# Designing a minibinder against 3-hydroxyacyl-[acyl-carrier-protein] dehydratase

The target is 3-hydroxyacyl-[acyl-carrier-protein] dehydratase from Bacilli.

Target sequence: MINIETIMKLLPHSYPFLLVDKVVSYKKGVIECRKNITINEPYFQGHFPKQPVVPGVLMIEMAAQSAGLLCILDYIGLEEIDKIVDYEAITNKVGYLASVKNFKFKKLVMPGDQLRIICELQSNLGKLLGIDAVILDEEGKEVASGKMLVSKNED

Starting binder: SKFDFVFVKPKSLFDINVGSFRLSPDVYILVEKFKDKYSVLVRTKYDIYFFTYDDKNLKLLSSFGDGPDIDEIIKLVKEVIEEFEKS

Predicted starting complex, target first:
């Protein structure tokens, strides 16, 4: 649905820490993103030698970036993406991760895996947004889940 | 306190413990302990760092940004690991 070239314009992140490859689906308040895990990820050189496993904190970061895309798309609207002239003004609206709650990890993730990252807006608390995140493997089995508070950057 | 600490209790088969530290609007740190090894993600306003820490050896595995002083980030990472250990 939304490719990496557009994601690179919407998010301020870049290599090697842009961790979302594609937006698979979007509607107001709900996004599904994809991350492919490859052996060439730089953190596998030390996490762990001969046993590559995606760190849990980087899966939280994948969820945070997906939540950032959700917030941007809820703000601008999907149909307005191809009309954007000043992407810097849009990326300045990306908030920051304020806190992480109740994250749990049910399955190890290794090179060759494809992650489905689903974020859903649950609450609007003034300047903070409550977002639930679920990360699934490509078969739909839960890999990780948790809650995030994201600061709005609307003014 | 210098840290806005939230312990993220694991519900997994792998004893993964994660803590979240908010130092300012622009600086947050995620710490993971998996078995006796630490992984630390540091995000500042312009920079991102990913470290591992094992047997007193802190290693920077990947980074992005033109951050002014890696030594300040290393000091911060060590302080956060110590605070995480206390919880």
């Amino acid at each position: 649905m939304i490719n990496i070239e557009t994601i690179m314009k919407l998010l301020p992140h870049s290599y090697p820490f842009l961790l979302v490859d594609k937006v698979v689906s979007y509607k107001k308040g709900v996004i599904e993103c994809r991350k492919n895990i490859t052996i060439n990820e730089p953190y596998f050189q030390g996490h762990f030698p001969k046993q590559p496993v995606v760190p849990g904190v980087l899966m939280i970061e994948m969820a945070a970036q997906s939540a950032g895309l959700l917030c941007i798309l809820d703000y601008i609207g999907l149909e307005e993406i191809d009309k954007i002239v000043d992407y810097e003004a849009i990326t300045n609206k990306v908030g920051y991760l304020a806190s992480v709650k109740n994250f749990k990890f049910k399955k190890l993730v290794m090179p060759g895996d494809q992650l489905r990252i689903i974020c859903e807006l649950q609450s609007n608390l003034g300047k903070l947004l409550g977002i639930d995140a679920v990360i699934l493997d490509e078969e739909g089995k839960e890999v990780a889940s948790g809650k995030m508070l994201v600061s709005k950057n609307e003014d | 306190s210098k840290f806005d600490f939230v312990f993220v209790k694991p519900k997994s088969l792998f004893d993964i413990n994660v803590g979240s530290f908010r130092l300012s609007p622009d600086v947050y740190i995620l710490v993971e302990k998996f078995k006796d090894k630490y992984s630390v993600l540091v995000r500042t306003k312009y920079d991102i760092y990913f470290f591992t820490y094992d047997d007193k050896n802190l290693k920077l595995l990947s980074s992005f940004g033109d951050g002014p002083d890696i030594d300040e980030i290393i000091k911060l990472v060590k302080e956060v690991i110590e605070e995480f250990e206390k919880s």

All structures and binding effects described here are computed predictions, and none has been measured.

## The Phe17 patch and its surroundings

The first step is F64L, in binder strand 5, where Phe64 lies against the target's Ser14 and Phe17. Predicted affinity is higher, and this design becomes the running best. Leu64 keeps only the Phe17 contact, while the binder's Phe50 gains one with target Val57. A smaller hydrophobic side chain may let the sheet settle more closely.

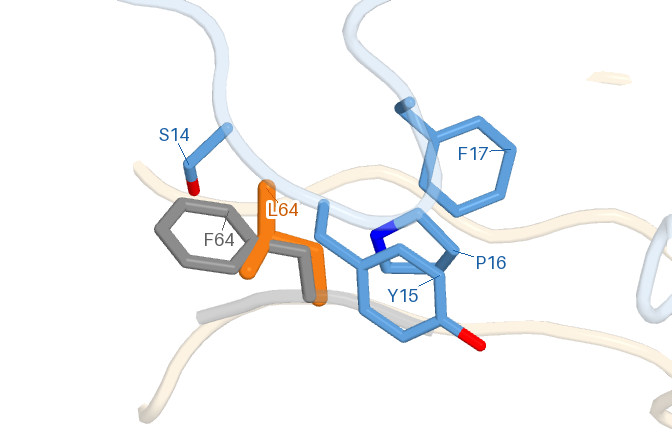
F64L beside target Ser14 and Phe17, with the old side chain gray, the new one orange and target residues blue. Throughout, dashed lines are the polar contacts of just the one model drawn; only those that persist from model to model count as bonds in the text.

Next come P10Y, K37N and S39V. Binder Pro10 has no steady partner, Lys37 rests on target Phe48, and Ser39 hydrogen-bonds to target His47. Predicted affinity is far lower. Tyr10 reaches target Phe105 and Asn37 stays on Phe48, but Val39 can only lean against His47, and binder Leu61 loses contacts. The missing hydrogen bond is a plausible cause, though it is not tested alone.

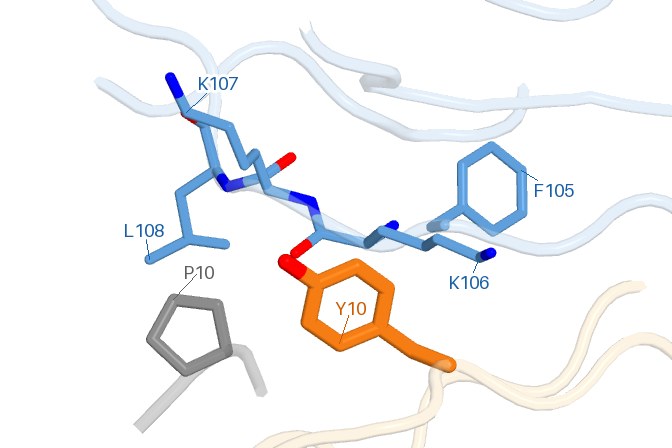
P10Y near target Phe105 and Lys106, with the old binder laid onto the new pose.

The following step combines Y46N, I48L and S62L. Binder Tyr46 makes no steady contact, Ile48 touches target Phe17, and Ser62 touches Phe17 and Pro42. With predicted affinity higher, all three changes join the running best. Asn46 remains free and Leu48 stays on Phe17, while Leu62 extends to target Pro16 and Tyr43 as well. Leucine probably covers this ring-rich surface better than serine, but the gain belongs to the set.

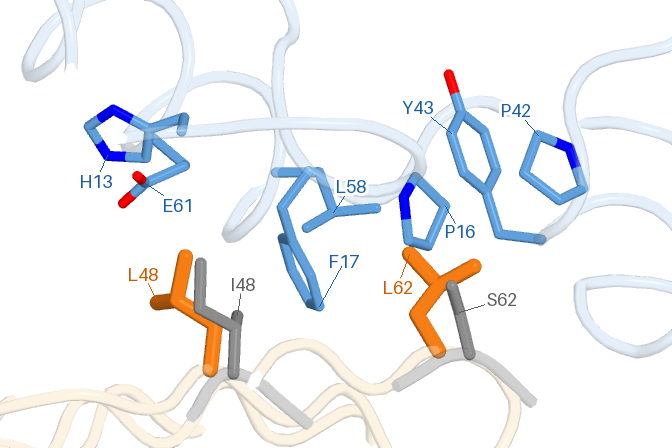
S62L and I48L among target Pro16, Phe17, Pro42 and Tyr43.

## The surface from Gly46 to Phe105

V18E and L61K replace two hydrophobic binder residues: Val18, against target Val57 and Phe105, and Leu61, against target Gly46. The result is a far lower predicted affinity. The binder shifts, Glu18 finds no steady partner, and Lys61 only grazes target Gln45. Charged groups are costly to remove from water, which likely makes them poor substitutes at these nonpolar contacts.

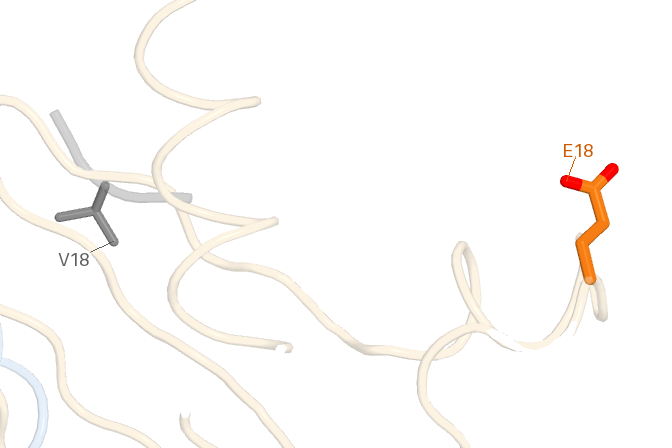
V18E, with the old binder laid onto the new pose and no target residue near enough to draw.

S12D, R22Y and S63A are tried together. Binder Ser12 hydrogen-bonds to the backbone of target Phe105, Arg22 does the same with Leu97 and Ala98, and Ser63 only brushes Pro16 and Phe17. Predicted affinity comes out lower. Asp12 loses contact, and Ala63 remains marginal. Tyr22 lies along target Ala98 and Ser99 and bonds to the Val100 backbone, while binder Tyr28 loses its own bond there. The tyrosine thus seems to displace a neighbor while giving up arginine's bonds.

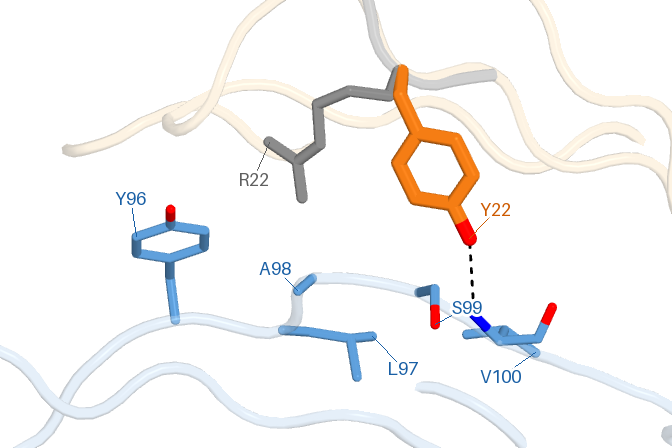
R22Y along the target stretch from Tyr96 to Val100.

The next step makes V31L and K35I. Binder Val31, in strand 2, scarcely meets target Val57, and Lys35, in a loop, scarcely meets target Gln51. Predicted affinity is far lower, and the binder can no longer be placed with confidence. Such faint original contacts do not explain the loss; the binder's own fold may be disturbed.

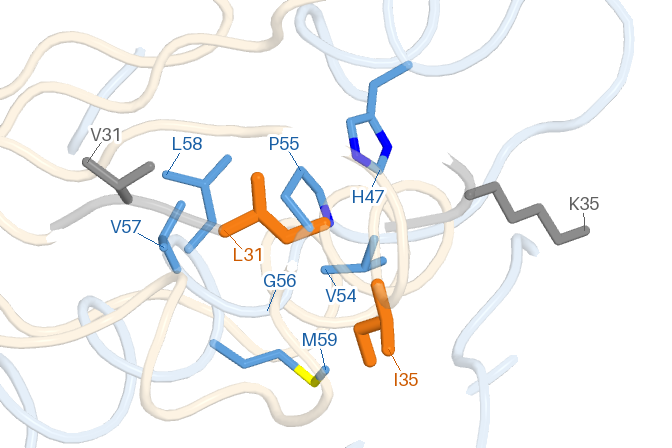
V31L and K35I laid onto the earlier design's pose, near target His47, Pro55 and Val57.

E32L is then paired with K35E. Binder Glu32 sits by target Pro55 and hydrogen-bonds to the backbone of Gly56 and Val57, while Lys35 is at the fringe near Gln51. This pair lowers predicted affinity. Leu32 touches target Gly56, Val57 and Phe105, and Glu35 has no steady partner. Leucine cannot accept hydrogen bonds from backbone amides, so its packing probably fails to replace what the carboxylate supplied.

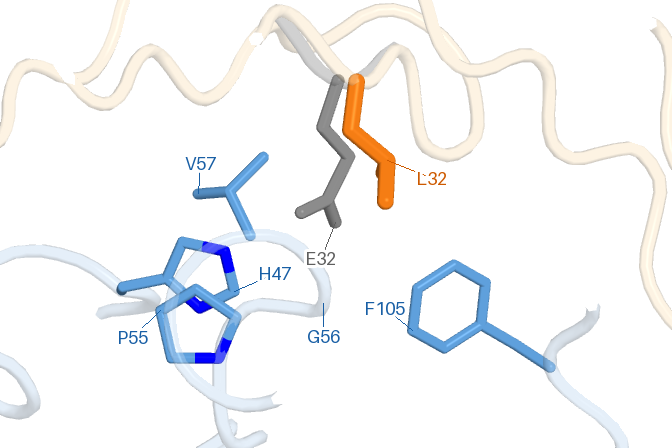
E32L beside target Pro55, Gly56, Val57 and Phe105.

K11N, L30F and K37L follow. Binder Lys11 skims the target from Lys104 to Lys106, Leu30 contacts Val57 and Ile60, and Lys37 rests on Phe48. Predicted affinity is about the same, so the running best stands. Asn11 touches Lys104, Leu37 keeps Phe48, and Phe30 reaches additionally to target Leu97 and Val100. There appears to be room for a ring at position 30, although the wider contact brings no net gain in this combination.

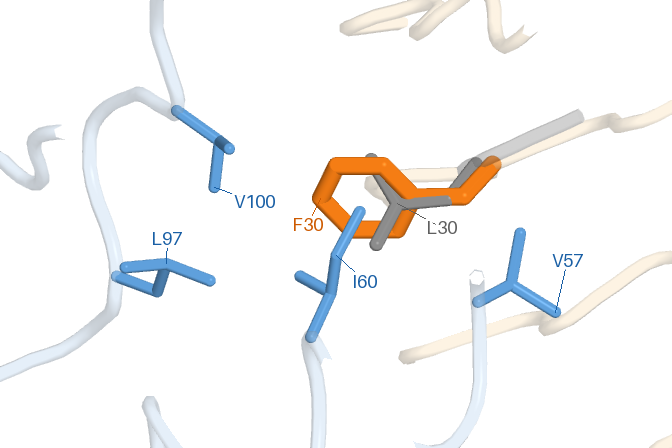
L30F among target Val57, Ile60, Leu97 and Val100.

## The central sheet and its flanks

This step makes P10Q, R43H and L62F. Binder Pro10 now grazes target Phe103, Arg43 forms a salt bridge with Glu61 and touches Leu97, and Leu62 covers the Phe17 patch. Little happens to predicted affinity, and the changes are not kept. Gln10 bonds to the backbone of target Phe105, His43 hydrogen-bonds to Glu61, and Phe62 adds Leu58. The last two preserve much of the old chemistry, though gains and losses could also be cancelling.

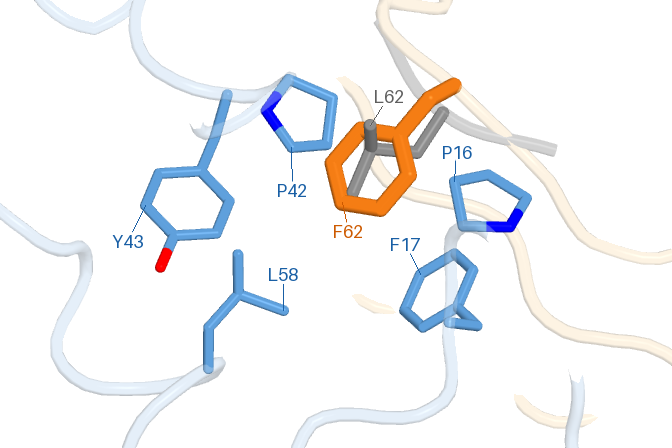
L62F against target Pro16, Phe17, Pro42, Tyr43 and Leu58.

Now come P25I, Y28E and L30A. Binder Pro25 is lightly in touch with target Tyr96. Tyr28 lies on Leu97 and Ser99 and bonds to the Val100 backbone, and Leu30 meets Val57 and Ile60. Here predicted affinity is lower. Ile25 settles on Tyr96, but Glu28 holds nothing steadily and Ala30 reaches only Val57. Stripping bulk from strand 2 likely leaves this hydrophobic surface poorly covered.

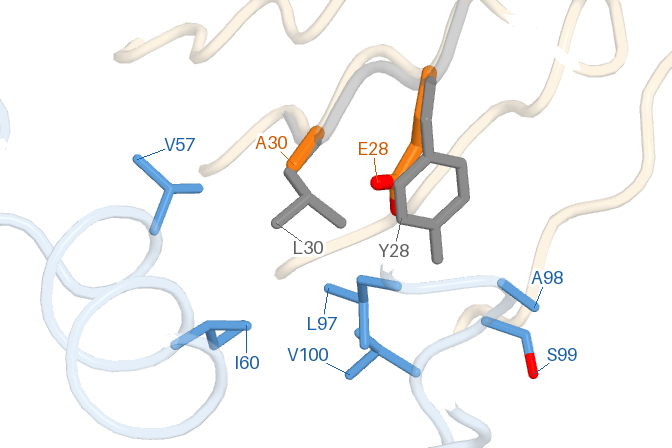
Y28E and L30A facing target Val57, Ile60 and Leu97 through Val100.

L13I, E32A and L64E alter three separate spots. Binder Leu13 touches target Lys106, Glu32 bonds to the Gly56 and Val57 backbone, and Leu64 lies against His13 and Phe17. The variant has lower predicted affinity. Ile13 keeps Lys106 and Glu64 gains hydrogen bonds to target Ser14, but Ala32 hardly reaches Val57. Both replacements of Glu32 have now accompanied a drop, suggesting that its bonds matter, though a charge beside Phe17 could also contribute.

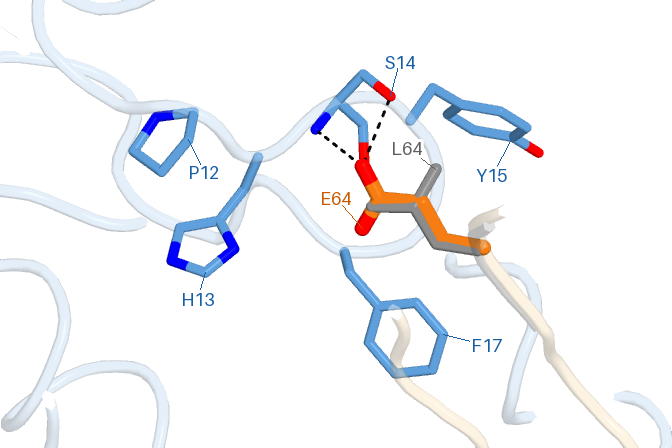
L64E beside target His13, Ser14 and Phe17.

## The Lys106 edge and the Phe17 patch

K9D and K11E reverse two charges in a binder loop. Lys9 has no steady contact, and Lys11 skims target Lys104, Phe105 and Lys106. Predicted affinity is higher, making this the running best. Asp9 forms a salt bridge with Lys106, while Glu11 has no fixed partner. With target Lys104, Lys106 and Lys107 clustered here, the pair probably trades repulsion for attraction, which can act without direct contact.

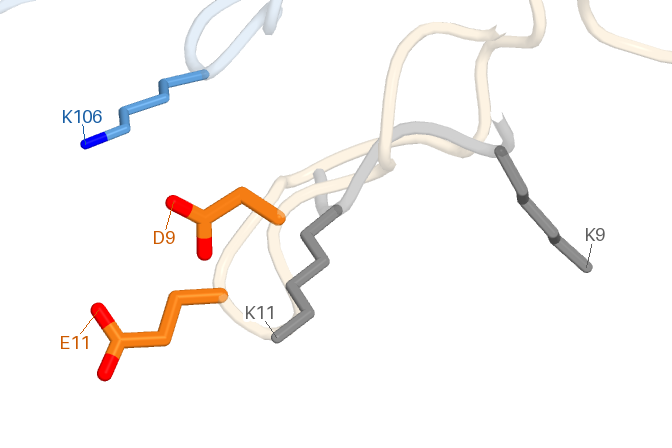
K9D and K11E near target Lys106, with the old binder laid onto the new pose.

L48I, made alone, restores the starting residue where binder Leu48 meets target Phe17. Predicted affinity is lower. Ile48 still touches Phe17, but binder Arg43, Thr52 and Leu61 each lose a contact, even as the loop around Glu11 gains some. Isoleucine branches closer to the backbone, which may alter how the sheet sits. This suggests that I48L contributed to the earlier gain.

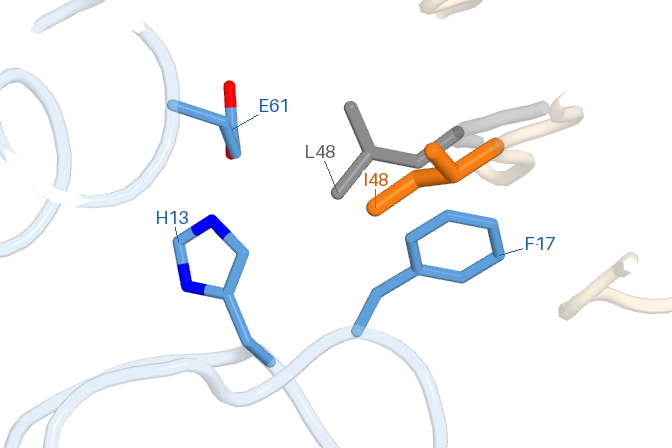
L48I near target His13, Phe17 and Glu61.

S12K replaces the binder serine that bonds to the backbone of target Phe105. It leaves predicted affinity lower. Lys12 finds no steady partner, just as Asp12 did not. Since either charge loses the contact, the likely need is for serine's short reach and hydroxyl group.

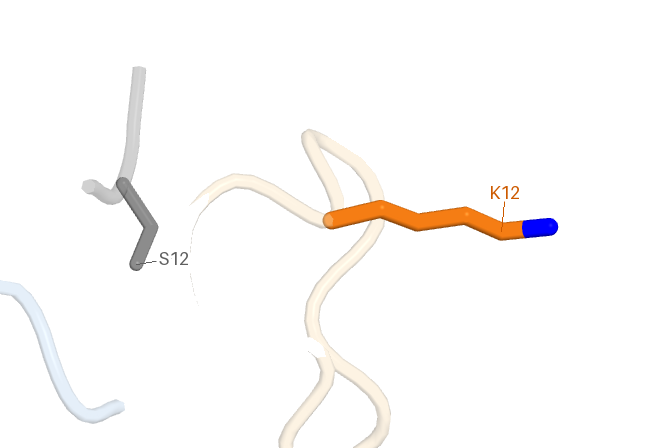
S12K, with the old binder laid onto the new pose and no target residue within drawing range.

V8L lengthens binder Val8, which has no steady contact in the running best. Predicted affinity is essentially unchanged, and valine stays. Leu8 touches target Val100 and Lys101, and its backbone bonds to that of Phe103. These contacts do not explain the flat result, though ordering a loose loop may cost as much as they return.

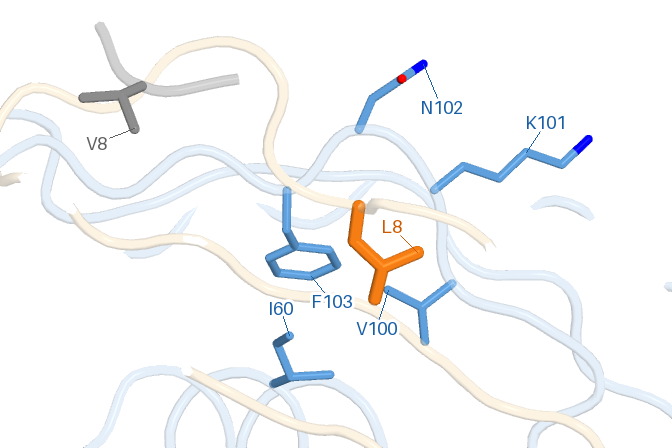
V8L near target Val100, Lys101 and Phe103, with the old binder laid onto the new pose.

## Around His47

S39N and T52I are combined with L48I. Binder Ser39 hydrogen-bonds to target His47, Thr52 rests against it, and Leu48 meets Phe17. A lower predicted affinity results. Asn39 keeps the hydrogen bond, Ile52 touches target Gly46 and His47, and Ile48 stays on Phe17. L48I was already unfavorable alone, so the other two changes cannot be judged separately.

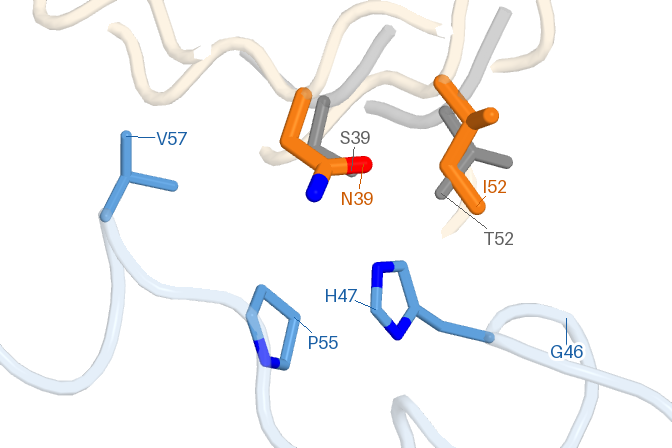
S39N and T52I around target Gly46, His47 and Pro55.

## The whole interface

The best design overall carries K9D, K11E, Y46N, I48L, S62L and F64L. Its predicted affinity is far higher than the starting binder's, and its interface is modelled with confidence.

Final binder: SKFDFVFVDPESLFDINVGSFRLSPDVYILVEKFKDKYSVLVRTKNDLYFFTYDDKNLKLLLSLGDGPDIDEIIKLVKEVIEEFEKS

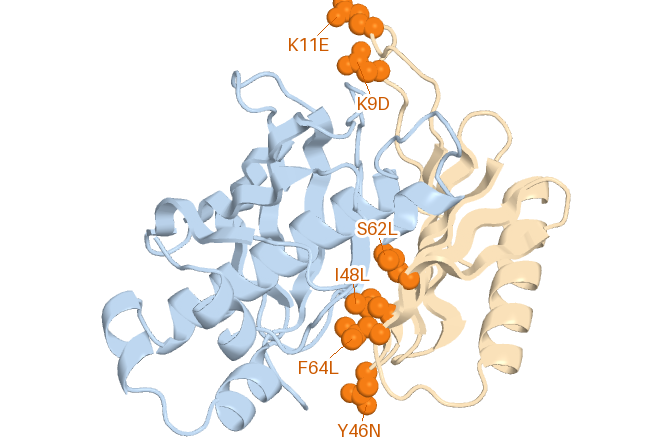
The final complex, with the target pale blue, the binder pale orange and the changed side chains as orange spheres.

The predictions favor hydrophobic cover around target Phe17, supplied by binder Leu41, Phe50 and leucines at 48, 62 and 64. Leucine does better than isoleucine at 48 and phenylalanine at 64. They also favor nonpolar residues at binder positions 18 and 61, and bulky ones at 28 and 30, facing target Val57, Ile60 and Leu97.

Among polar contacts, the clearest support is for binder Ser12 bonding to the target's Phe105 backbone, and for an acidic loop at positions 9 and 11 beside its lysines. Evidence from combined changes also favors keeping binder Glu32 and Arg22 on the target's backbone, and hydrogen-bonding partners at 39 and 43 for target His47 and Glu61.

The predictions argue against putting charges on nonpolar contacts, trading hydrogen bonds for packing, and making V31L and K35I together. Added contacts alone are no guarantee of higher predicted affinity.